Tuning a nanobody against a tick thioesterase domain

The target is a thioesterase domain-containing protein from hard ticks (Ixodidae), and the sequence used may be just one domain of it. The binder is a nanobody of 115 residues.

Target sequence: MFLVLPQVKLVSCEQEVAHFEMLVEKPHCNLSGTLHGGMAATLVDFYTCVLLSTAYDRRVLFASTELKTRFLGPAKMGDTILMETLIIHAGRTLACAEMDILDKATKKILVQGTHTAFIVPDEGK

Starting nanobody: QVQLVESGGALVQPGGSLRLSCAASGFTSKIAIVRWYRQAPGKEREWVAGMIVKSGSTSYEDSVKGRFTISRDDARNTVYLQMNSLKPEDTAVYYCNVRSRGHYWGQGTQVTVSS

Folding the sequences together gives this model.
Amino acid sequence: MFLVLPQVKLVSCEQEVAHFEMLVEKPHCNLSGTLHGGMAATLVDFYTCVLLSTAYDRRVLFASTELKTRFLGPAKMGDTILMETLIIHAGRTLACAEMDILDKATKKILVQGTHTAFIVPDEGK
Amino acid sequence: QVQLVESGGALVQPGGSLRLSCAASGFTSKIAIVRWYRQAPGKEREWVAGMIVKSGSTSYEDSVKGRFTISRDDARNTVYLQMNSLKPEDTAVYYCNVRSRGHYWGQGTQVTVSS
Repeated sequence: MFLVLPQVKLVSCEQEVAHFEMLVEKPHCNLSGTLHGGMAATLVDFYTCVLLSTAYDRRVLFASTELKTRFLGPAKMGDTILMETLIIHAGRTLACAEMDILDKATKKILVQGTHTAFIVPDEGK
Repeated sequence: QVQLVESGGALVQPGGSLRLSCAASGFTSKIAIVRWYRQAPGKEREWVAGMIVKSGSTSYEDSVKGRFTISRDDARNTVYLQMNSLKPEDTAVYYCNVRSRGHYWGQGTQVTVSS
């Protein structure tokens, strides 16, 4: 699952909404040839934090408190997924973002993800 | 309570026009993205048009580009789909979708394009 760097590409980023794309390839898949649930959860985790980072004027570190994924349909090997990512809240101590993983061609929602995280305090000024 | 109410669906001749409306109310979180989907009998629901609310950026499915226009009236909190040059293949139930904290769907409005 984590042995191959995914080729995720930023498609757009417009004021608290970002779109990323990834071609689903064999290393991303379970044995049935569909996007592994753990890979989907990793994509939600990582790319929501990428977007959340743009809401801060300094480098911040996030500590996840909740990561939810709901699997609604399969993403097959050879399909391109569109990861539609939204900032829900970006506060001083708490941040929340959501991601829909869509089939790019049909815009069908395949995965719904929610990520809530604390902002790790800086030690020292 | 969040509500989405679609209206404007009708029977229309090929080449005609319709304007669909989706009135949104009860949202406590900002509305980030609005979309129209349609579902023809025996087919899966398909995306038609979308708008990122804050930027106004719009996008369209290829078969409707140049014929359909998504727009929003901020004061009335209403999303529109202007449909011109209608064709029989545009016959479907049209659904409003709002992305906020979560997804919200309307109940749909029927559009029929037939001689």

The site spans several target strands and nearby loops. It mixes acidic residues (Glu14, Glu16, Glu84, Glu98, Asp100) with hydrophobic ones (Val17, Leu86, Ile88), and includes a loop bearing Lys107. Numbering runs sequentially along each chain, without an antibody scheme. Every structure and outcome here is computed, and none is confirmed by experiment.

Replacements are always in the binder. Each mutant is built on the best design so far, initially the starting nanobody, and compared with it.

How should S55H/H103R rank in predicted binding? Far below the start. Originally, Ser55 in CDR2 hydrogen-bonds to the target's Glu14, while His103 in CDR3 hydrogen-bonds to its Asp100 and rests against Ile109. The mutant cannot be placed reliably on the target, so its contacts are unknown and neither replacement can be singled out.

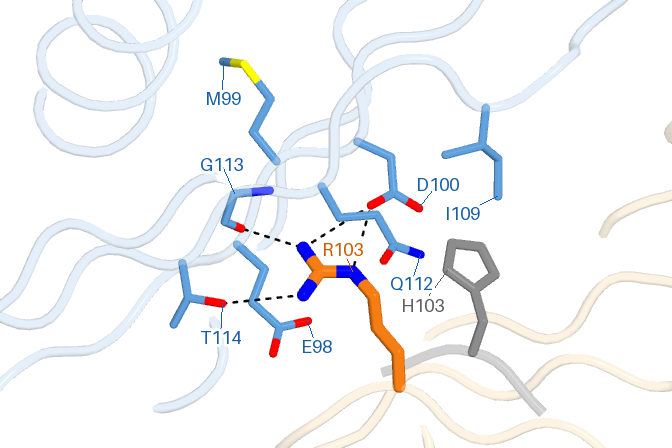
H103R near the target's Asp100, Ile109 and Gln112, with the old side chain gray, the new one orange and target residues blue. The close-ups each come from a single predicted structure, whose polar contacts are dashed; the text goes by what most predictions agree on, which may be fewer bonds.

Is S55Y/R99L predicted to be better, worse or the same? Much worse, with no dependable model of the complex. Arg99 in CDR3 forms salt bridges with the target's Glu98 and Asp100 and lies against Leu86. Leucine cannot pair with those acids, a plausible cost, though the bulky Tyr55 may also contribute.

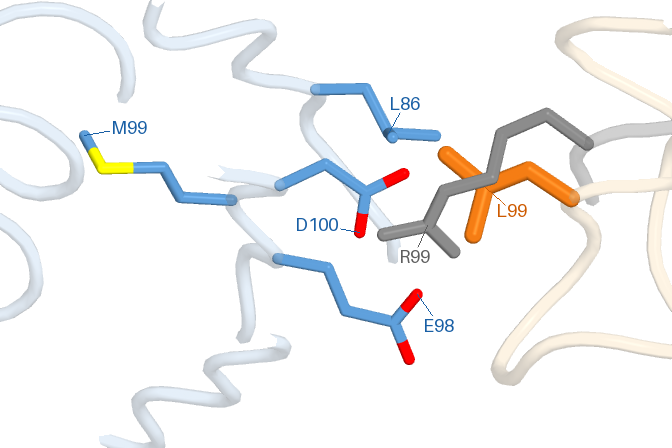
R99L beside the target's Leu86, Glu98 and Asp100.

Would the nanobody be expected to bind better or worse after S55R/R99K? Far worse, and again its placement is uncertain. Lysine keeps the charge at 99 but lacks arginine's broad, flat hydrogen-bonding group. Either that loss or the long arginine at 55 could be responsible.

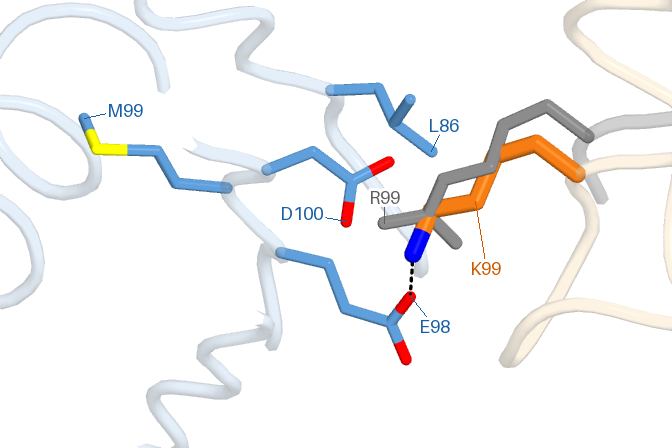
R99K beside the target's Leu86, Glu98 and Asp100.

Does K54Q/S57K leave predicted binding intact? Yes, essentially untouched. In CDR2, Gln54 leans on the target's Gln15 as lysine did and adds a hydrogen bond. Ser57 only grazes the target's Glu14, and Lys57 merely brushes Glu14 and Ser12. This edge seems tolerant, but without a gain the starting design stays.

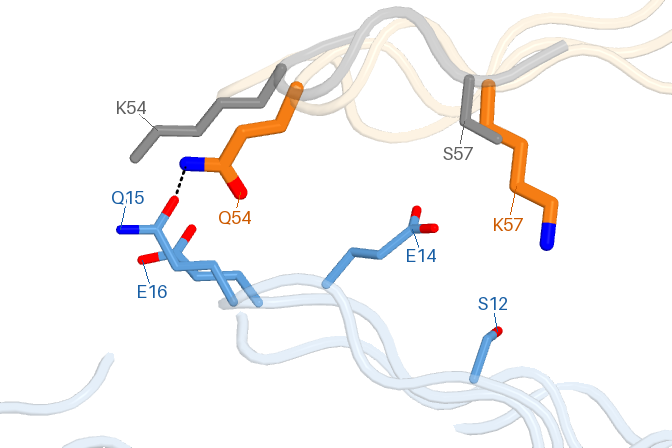
K54Q/S57K near the target's Ser12, Glu14 and Gln15.

Where should I33H/S55R rank? Far below the start in the prediction, with no trustworthy arrangement of the two chains. Ile33 in CDR1 sits against the target's Glu84, where a polar ring may fit poorly. Arg55 also appeared in an earlier losing mutant, so the cause remains open.

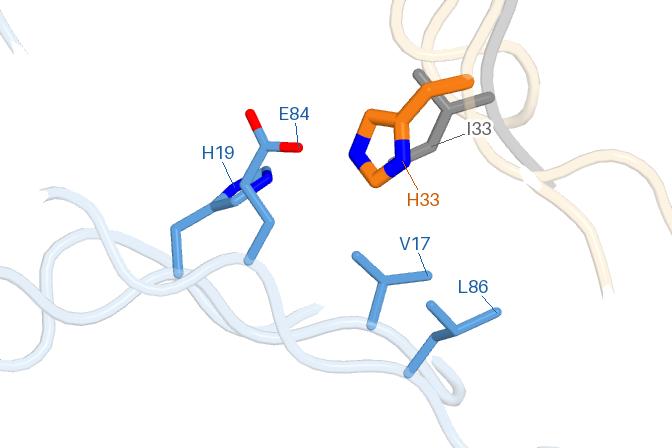
I33H among the target's Val17, His19, Glu84 and Leu86.

Is S29F/H103N better, worse or the same in modelled binding? Better. Ser29 in CDR1 has no lasting contact, whereas Phe29 settles against the target's hydrophobic Ile88. Asn103 gives up histidine's packing but keeps the hydrogen bond to the target's Asp100. The binder's framework Tyr37 also gains a hydrogen bond to the backbone of the target's Lys107. Either replacement may help, and both are carried forward.

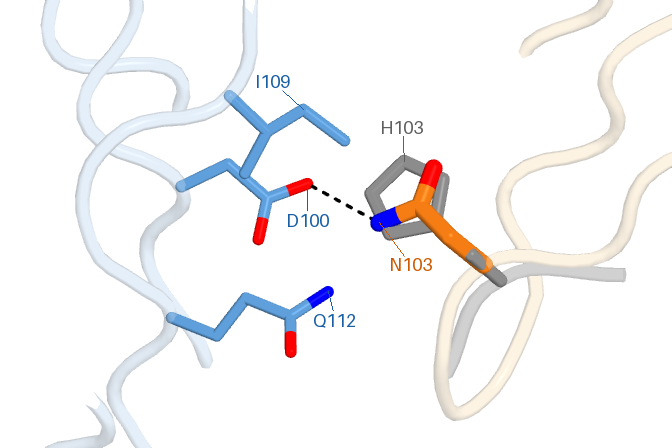
H103N near the target's Asp100, Ile109 and Gln112.

Would predicted binding rise or fall after I52W/R99K? It falls sharply. Ile52 in CDR2 touches the target's Val17, but Trp52 meets His19 instead, and the binder's Lys54 loses its contact with Gln15. Lys99 still pairs with the target's Glu98 and Asp100 but no longer lies against Leu86. Charge alone may be insufficient at 99, or tryptophan may be too large at 52.

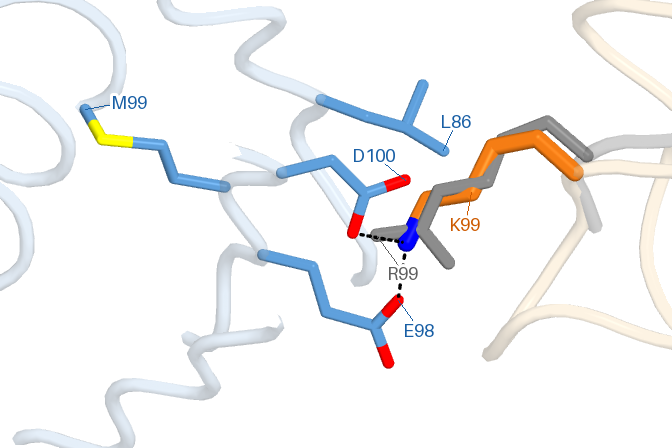
R99K next to the target's Leu86, Glu98 and Asp100.

Does F29Q/I52V preserve computed binding? No, it impairs it. Gln29 hardly reaches the target's Ile88, where phenylalanine made firm contact, and Val52 still touches Val17 with a smaller side chain. Reduced hydrophobic contact is one possible explanation, but the two effects are not separated.

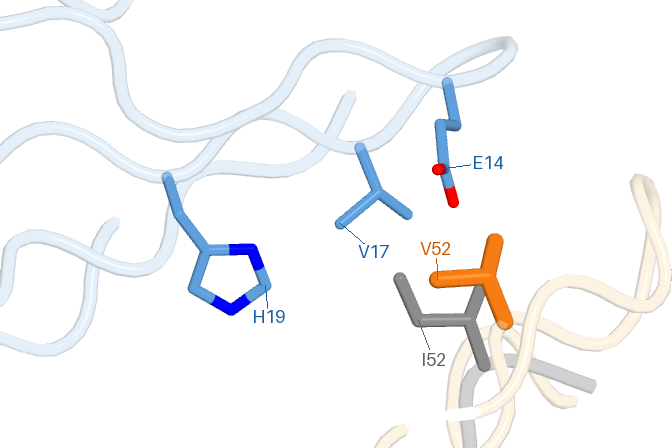
I52V near the target's Glu14, Val17 and His19.

How should K30R/G102H rank in predicted binding? Below the best design so far. Arg30 in CDR1 keeps lysine's salt bridge to the target's Glu16 and adds a hydrogen bond to the backbone of Ile87. In CDR3, however, Gly102 bonds through its backbone to the target's Glu98, and His102 holds no lasting contact. The loop may need glycine's small size or flexibility.

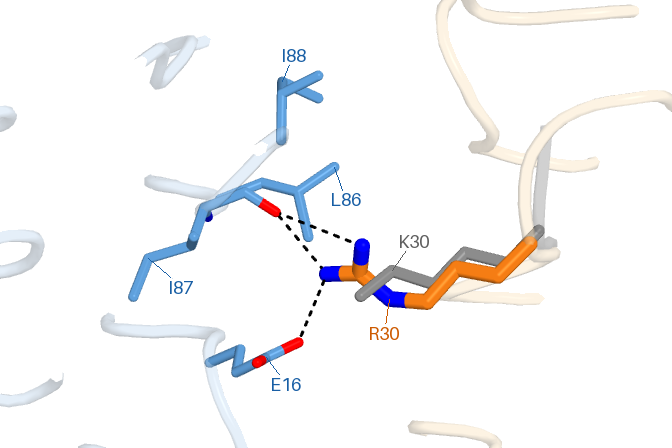
K30R near the target's Glu16, Ile87 and Ile88.

Is A32R/S55K expected to bind better, worse or the same? Better. Ala32 in CDR1 simply touches the target's Leu86. Arg32 retains that contact, forms a salt bridge with Glu16 and hydrogen-bonds to the backbone of Ile87. Lys55 trades serine's hydrogen bond for packing against the target's Glu14. Added positive charge probably suits this acidic surface, though the credit cannot be divided. Both replacements are kept.

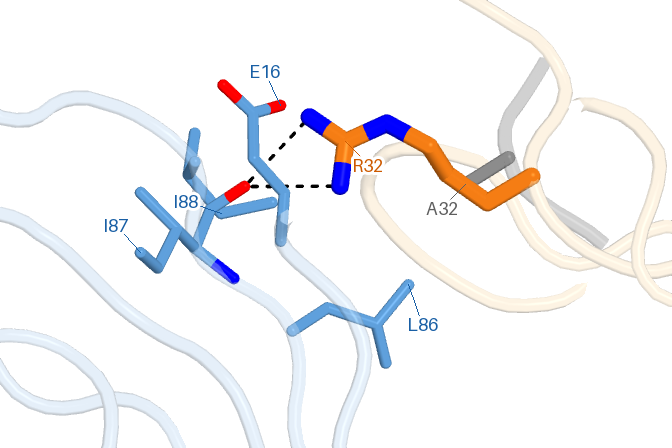
A32R beside the target's Glu16, Leu86 and Ile87.

Would the nanobody bind better or worse after S100D/G102Y? Much worse, the prediction says. The binder's Ser100 makes only glancing contacts, and its replacement puts a negative charge near the target's Glu98. Tyr102 loses the backbone bond to Glu98 and reaches the target's Lys68 and Gln112 instead. The nanobody shifts, and its Phe29 and Arg101 leave Ile88 while Arg99 leaves Leu86. New contacts, including a salt bridge from its Arg35 to the target's Asp100, apparently do not compensate.

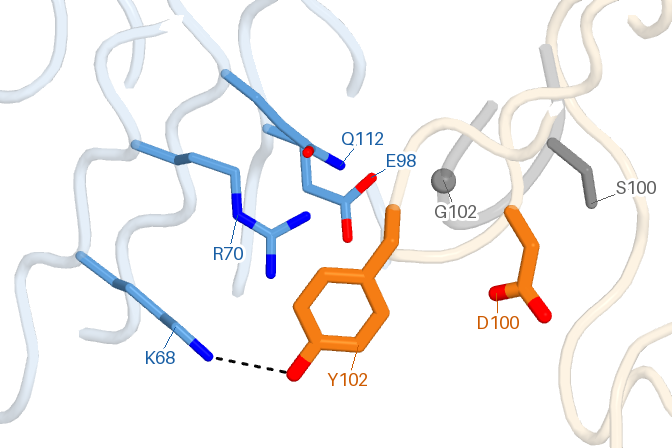
S100D/G102Y near the target's Lys68, Glu98 and Gln112.

Does F29W/R101N leave modelled binding intact? No, it weakens it greatly. Trp29 rests on the target's Ile88 as phenylalanine did. Arg101 in CDR3 lies along Ile88 and forms a salt bridge with Glu98, but the short, neutral Asn101 scarcely reaches either. The binder's Gly102 also loses its backbone bond, making position 101 the likelier cause.

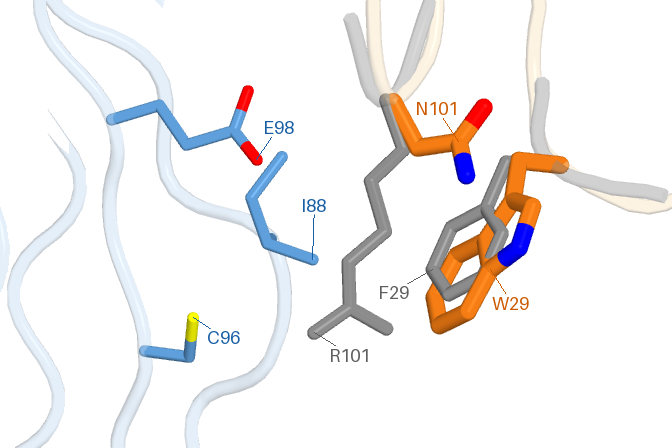
F29W/R101N beside the target's Ile88, Cys96 and Glu98.

Where should K55S/R101D rank? Far below the best design so far in predicted binding. Ser55 regains its hydrogen bond to the target's Glu14. Aspartate at 101, however, swaps the salt bridge for a faint contact with the like-charged Glu98. The binder's Phe29 leaves Ile88, and Gly102 again loses its bond, suggesting that Arg101 helps seat the loop.

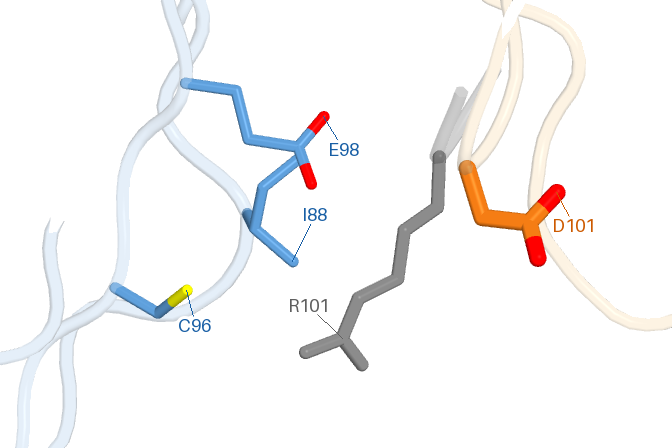
R101D beside the target's Ile88, Cys96 and Glu98.

Is R99D/N103S predicted to be better, worse or the same? Much worse, with no reliable binding position. Aspartate at 99 would face the target's Glu98 and Asp100 and probably be repelled by the acids that arginine pairs with. Ser103 may also be too short to keep asparagine's hydrogen bond to Asp100.

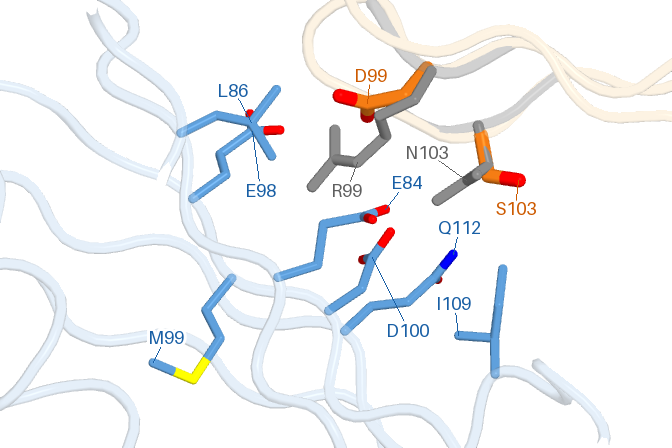
R99D/N103S laid onto the earlier design's pose, near the target's Leu86, Glu98 and Asp100.

Would predicted binding improve or decline after F29H/I52T? It improves. Ile52, by now resting against the target's His19, gives way to a threonine that touches Glu14 and hydrogen-bonds to it. A small hydroxyl-bearing side chain plausibly suits that acid. His29 only skims the target's Ile88, so its contacts do not explain the gain, and firm packing there appears dispensable. This mutant becomes the best design so far.

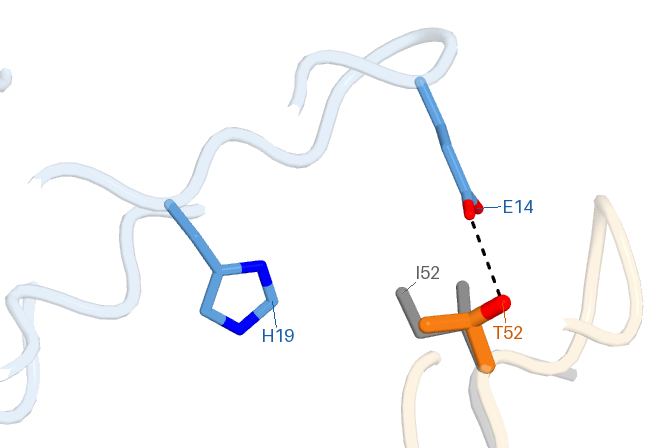
I52T near the target's Glu14 and His19.

Does K55R/G102S keep computed binding intact? No, it damages it severely, and the complex becomes uncertain. Lys55 lies against the target's Glu14, and arginine keeps the charge with a bulkier tip. Serine adds a side chain where Gly102 bonds to the target's Glu98. Both Arg55 and the loss of Gly102 appear in earlier losing mutants, so either could matter.

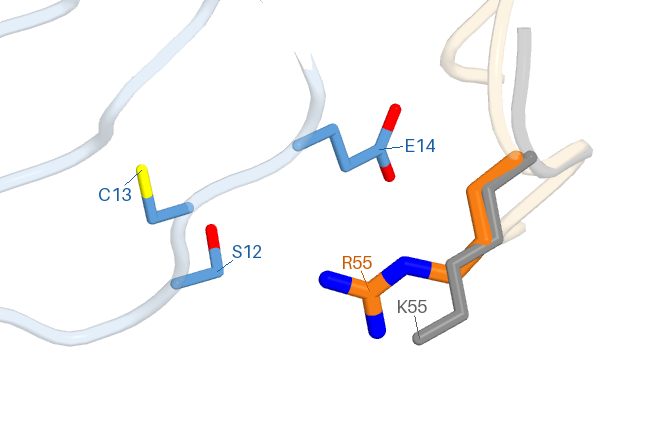
K55R laid onto the earlier design's pose, near the target's Ser12, Cys13 and Glu14.

How should R32D/T52I rank in the prediction? Far below the best design so far, without a dependable placement. Arg32 here pairs with the target's Glu16, bonds to the backbones of Glu16 and Ile87, and touches Val17 and Leu86. Aspartate is short and oppositely charged, and Ile52 lacks the hydroxyl for the target's Glu14. Since earlier designs accommodate Ile52, the charge reversal seems the larger problem.

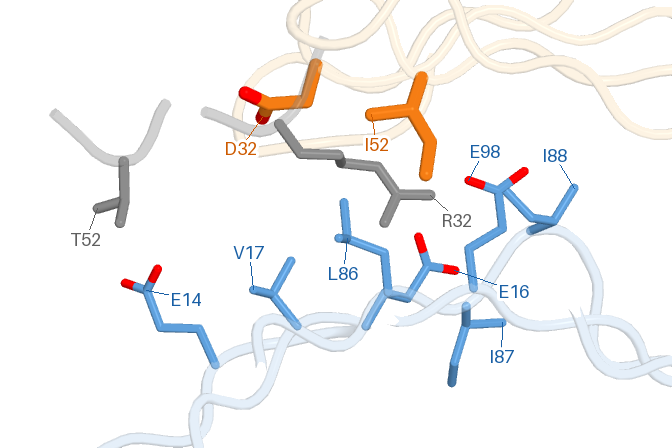
R32D/T52I near the target's Glu14, Glu16, Leu86 and Ile87.

Is R35T/R99P expected to bind better, worse or the same? Much worse, again with no credible arrangement. Arg35 in CDR1 forms a salt bridge with the target's Glu84, and Arg99 pairs with its Glu98 and Asp100. Neither threonine nor proline can supply that charge, and proline may also distort CDR3.

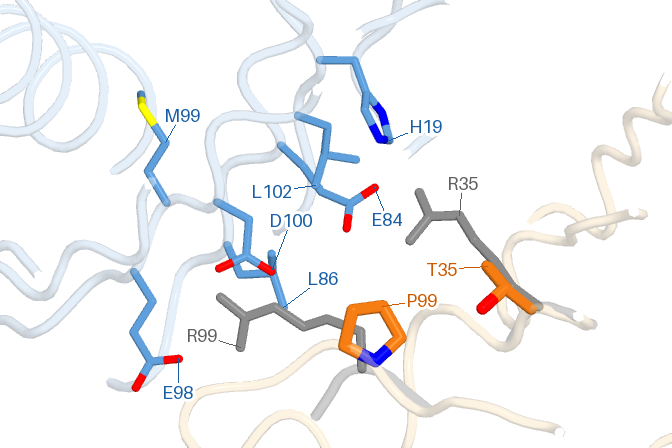
R35T/R99P laid onto the earlier design's pose, near the target's Glu84, Glu98 and Asp100.

The best design overall carries S29H/A32R/I52T/S55K/H103N. It is predicted to bind far better than the start, although its modelled interface is only moderately certain.

Final nanobody: QVQLVESGGALVQPGGSLRLSCAASGFTHKIRIVRWYRQAPGKEREWVAGMTVKKGSTSYEDSVKGRFTISRDDARNTVYLQMNSLKPEDTAVYYCNVRSRGNYWGQGTQVTVSS

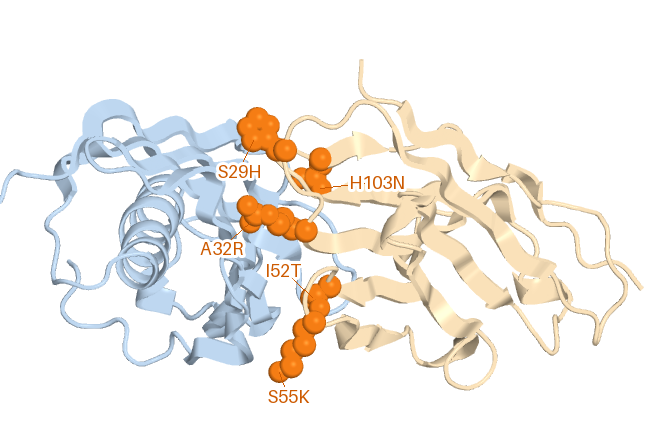
The final complex, with the target pale blue, the binder pale orange and side chains that differ from the start as orange spheres.

Because the replacements come in pairs, the lessons for single positions are inferences. The predictions favor long, positively charged binder side chains that reach the target's acids and can lie across its hydrophobic residues. Arg99 serves the target's Glu98, Asp100 and Leu86, Arg32 its Glu16, Leu86 and Ile87 backbone, and Arg101 its Ile88. Lys30 and Arg35 add salt bridges to the target's Glu16 and Glu84.

Around these, the predictions favor glycine at 102 for the backbone bond to the target's Glu98, asparagine at 103 for its Asp100, and threonine at 52 with lysine at 55 for its Glu14. The binder's Ile33 rests on the target's Glu84, and its framework Tyr37 and Trp47 hold Lys107. Positions 29, 54 and 57 appear more flexible in what they accept.

The predictions argue against aspartate at binder positions 32, 99, 100 or 101, against replacing Arg99 (even with lysine), Arg101 or Gly102, and against arginine or aromatic rings at 55. Positive charge seems to help only where the side chain also fits.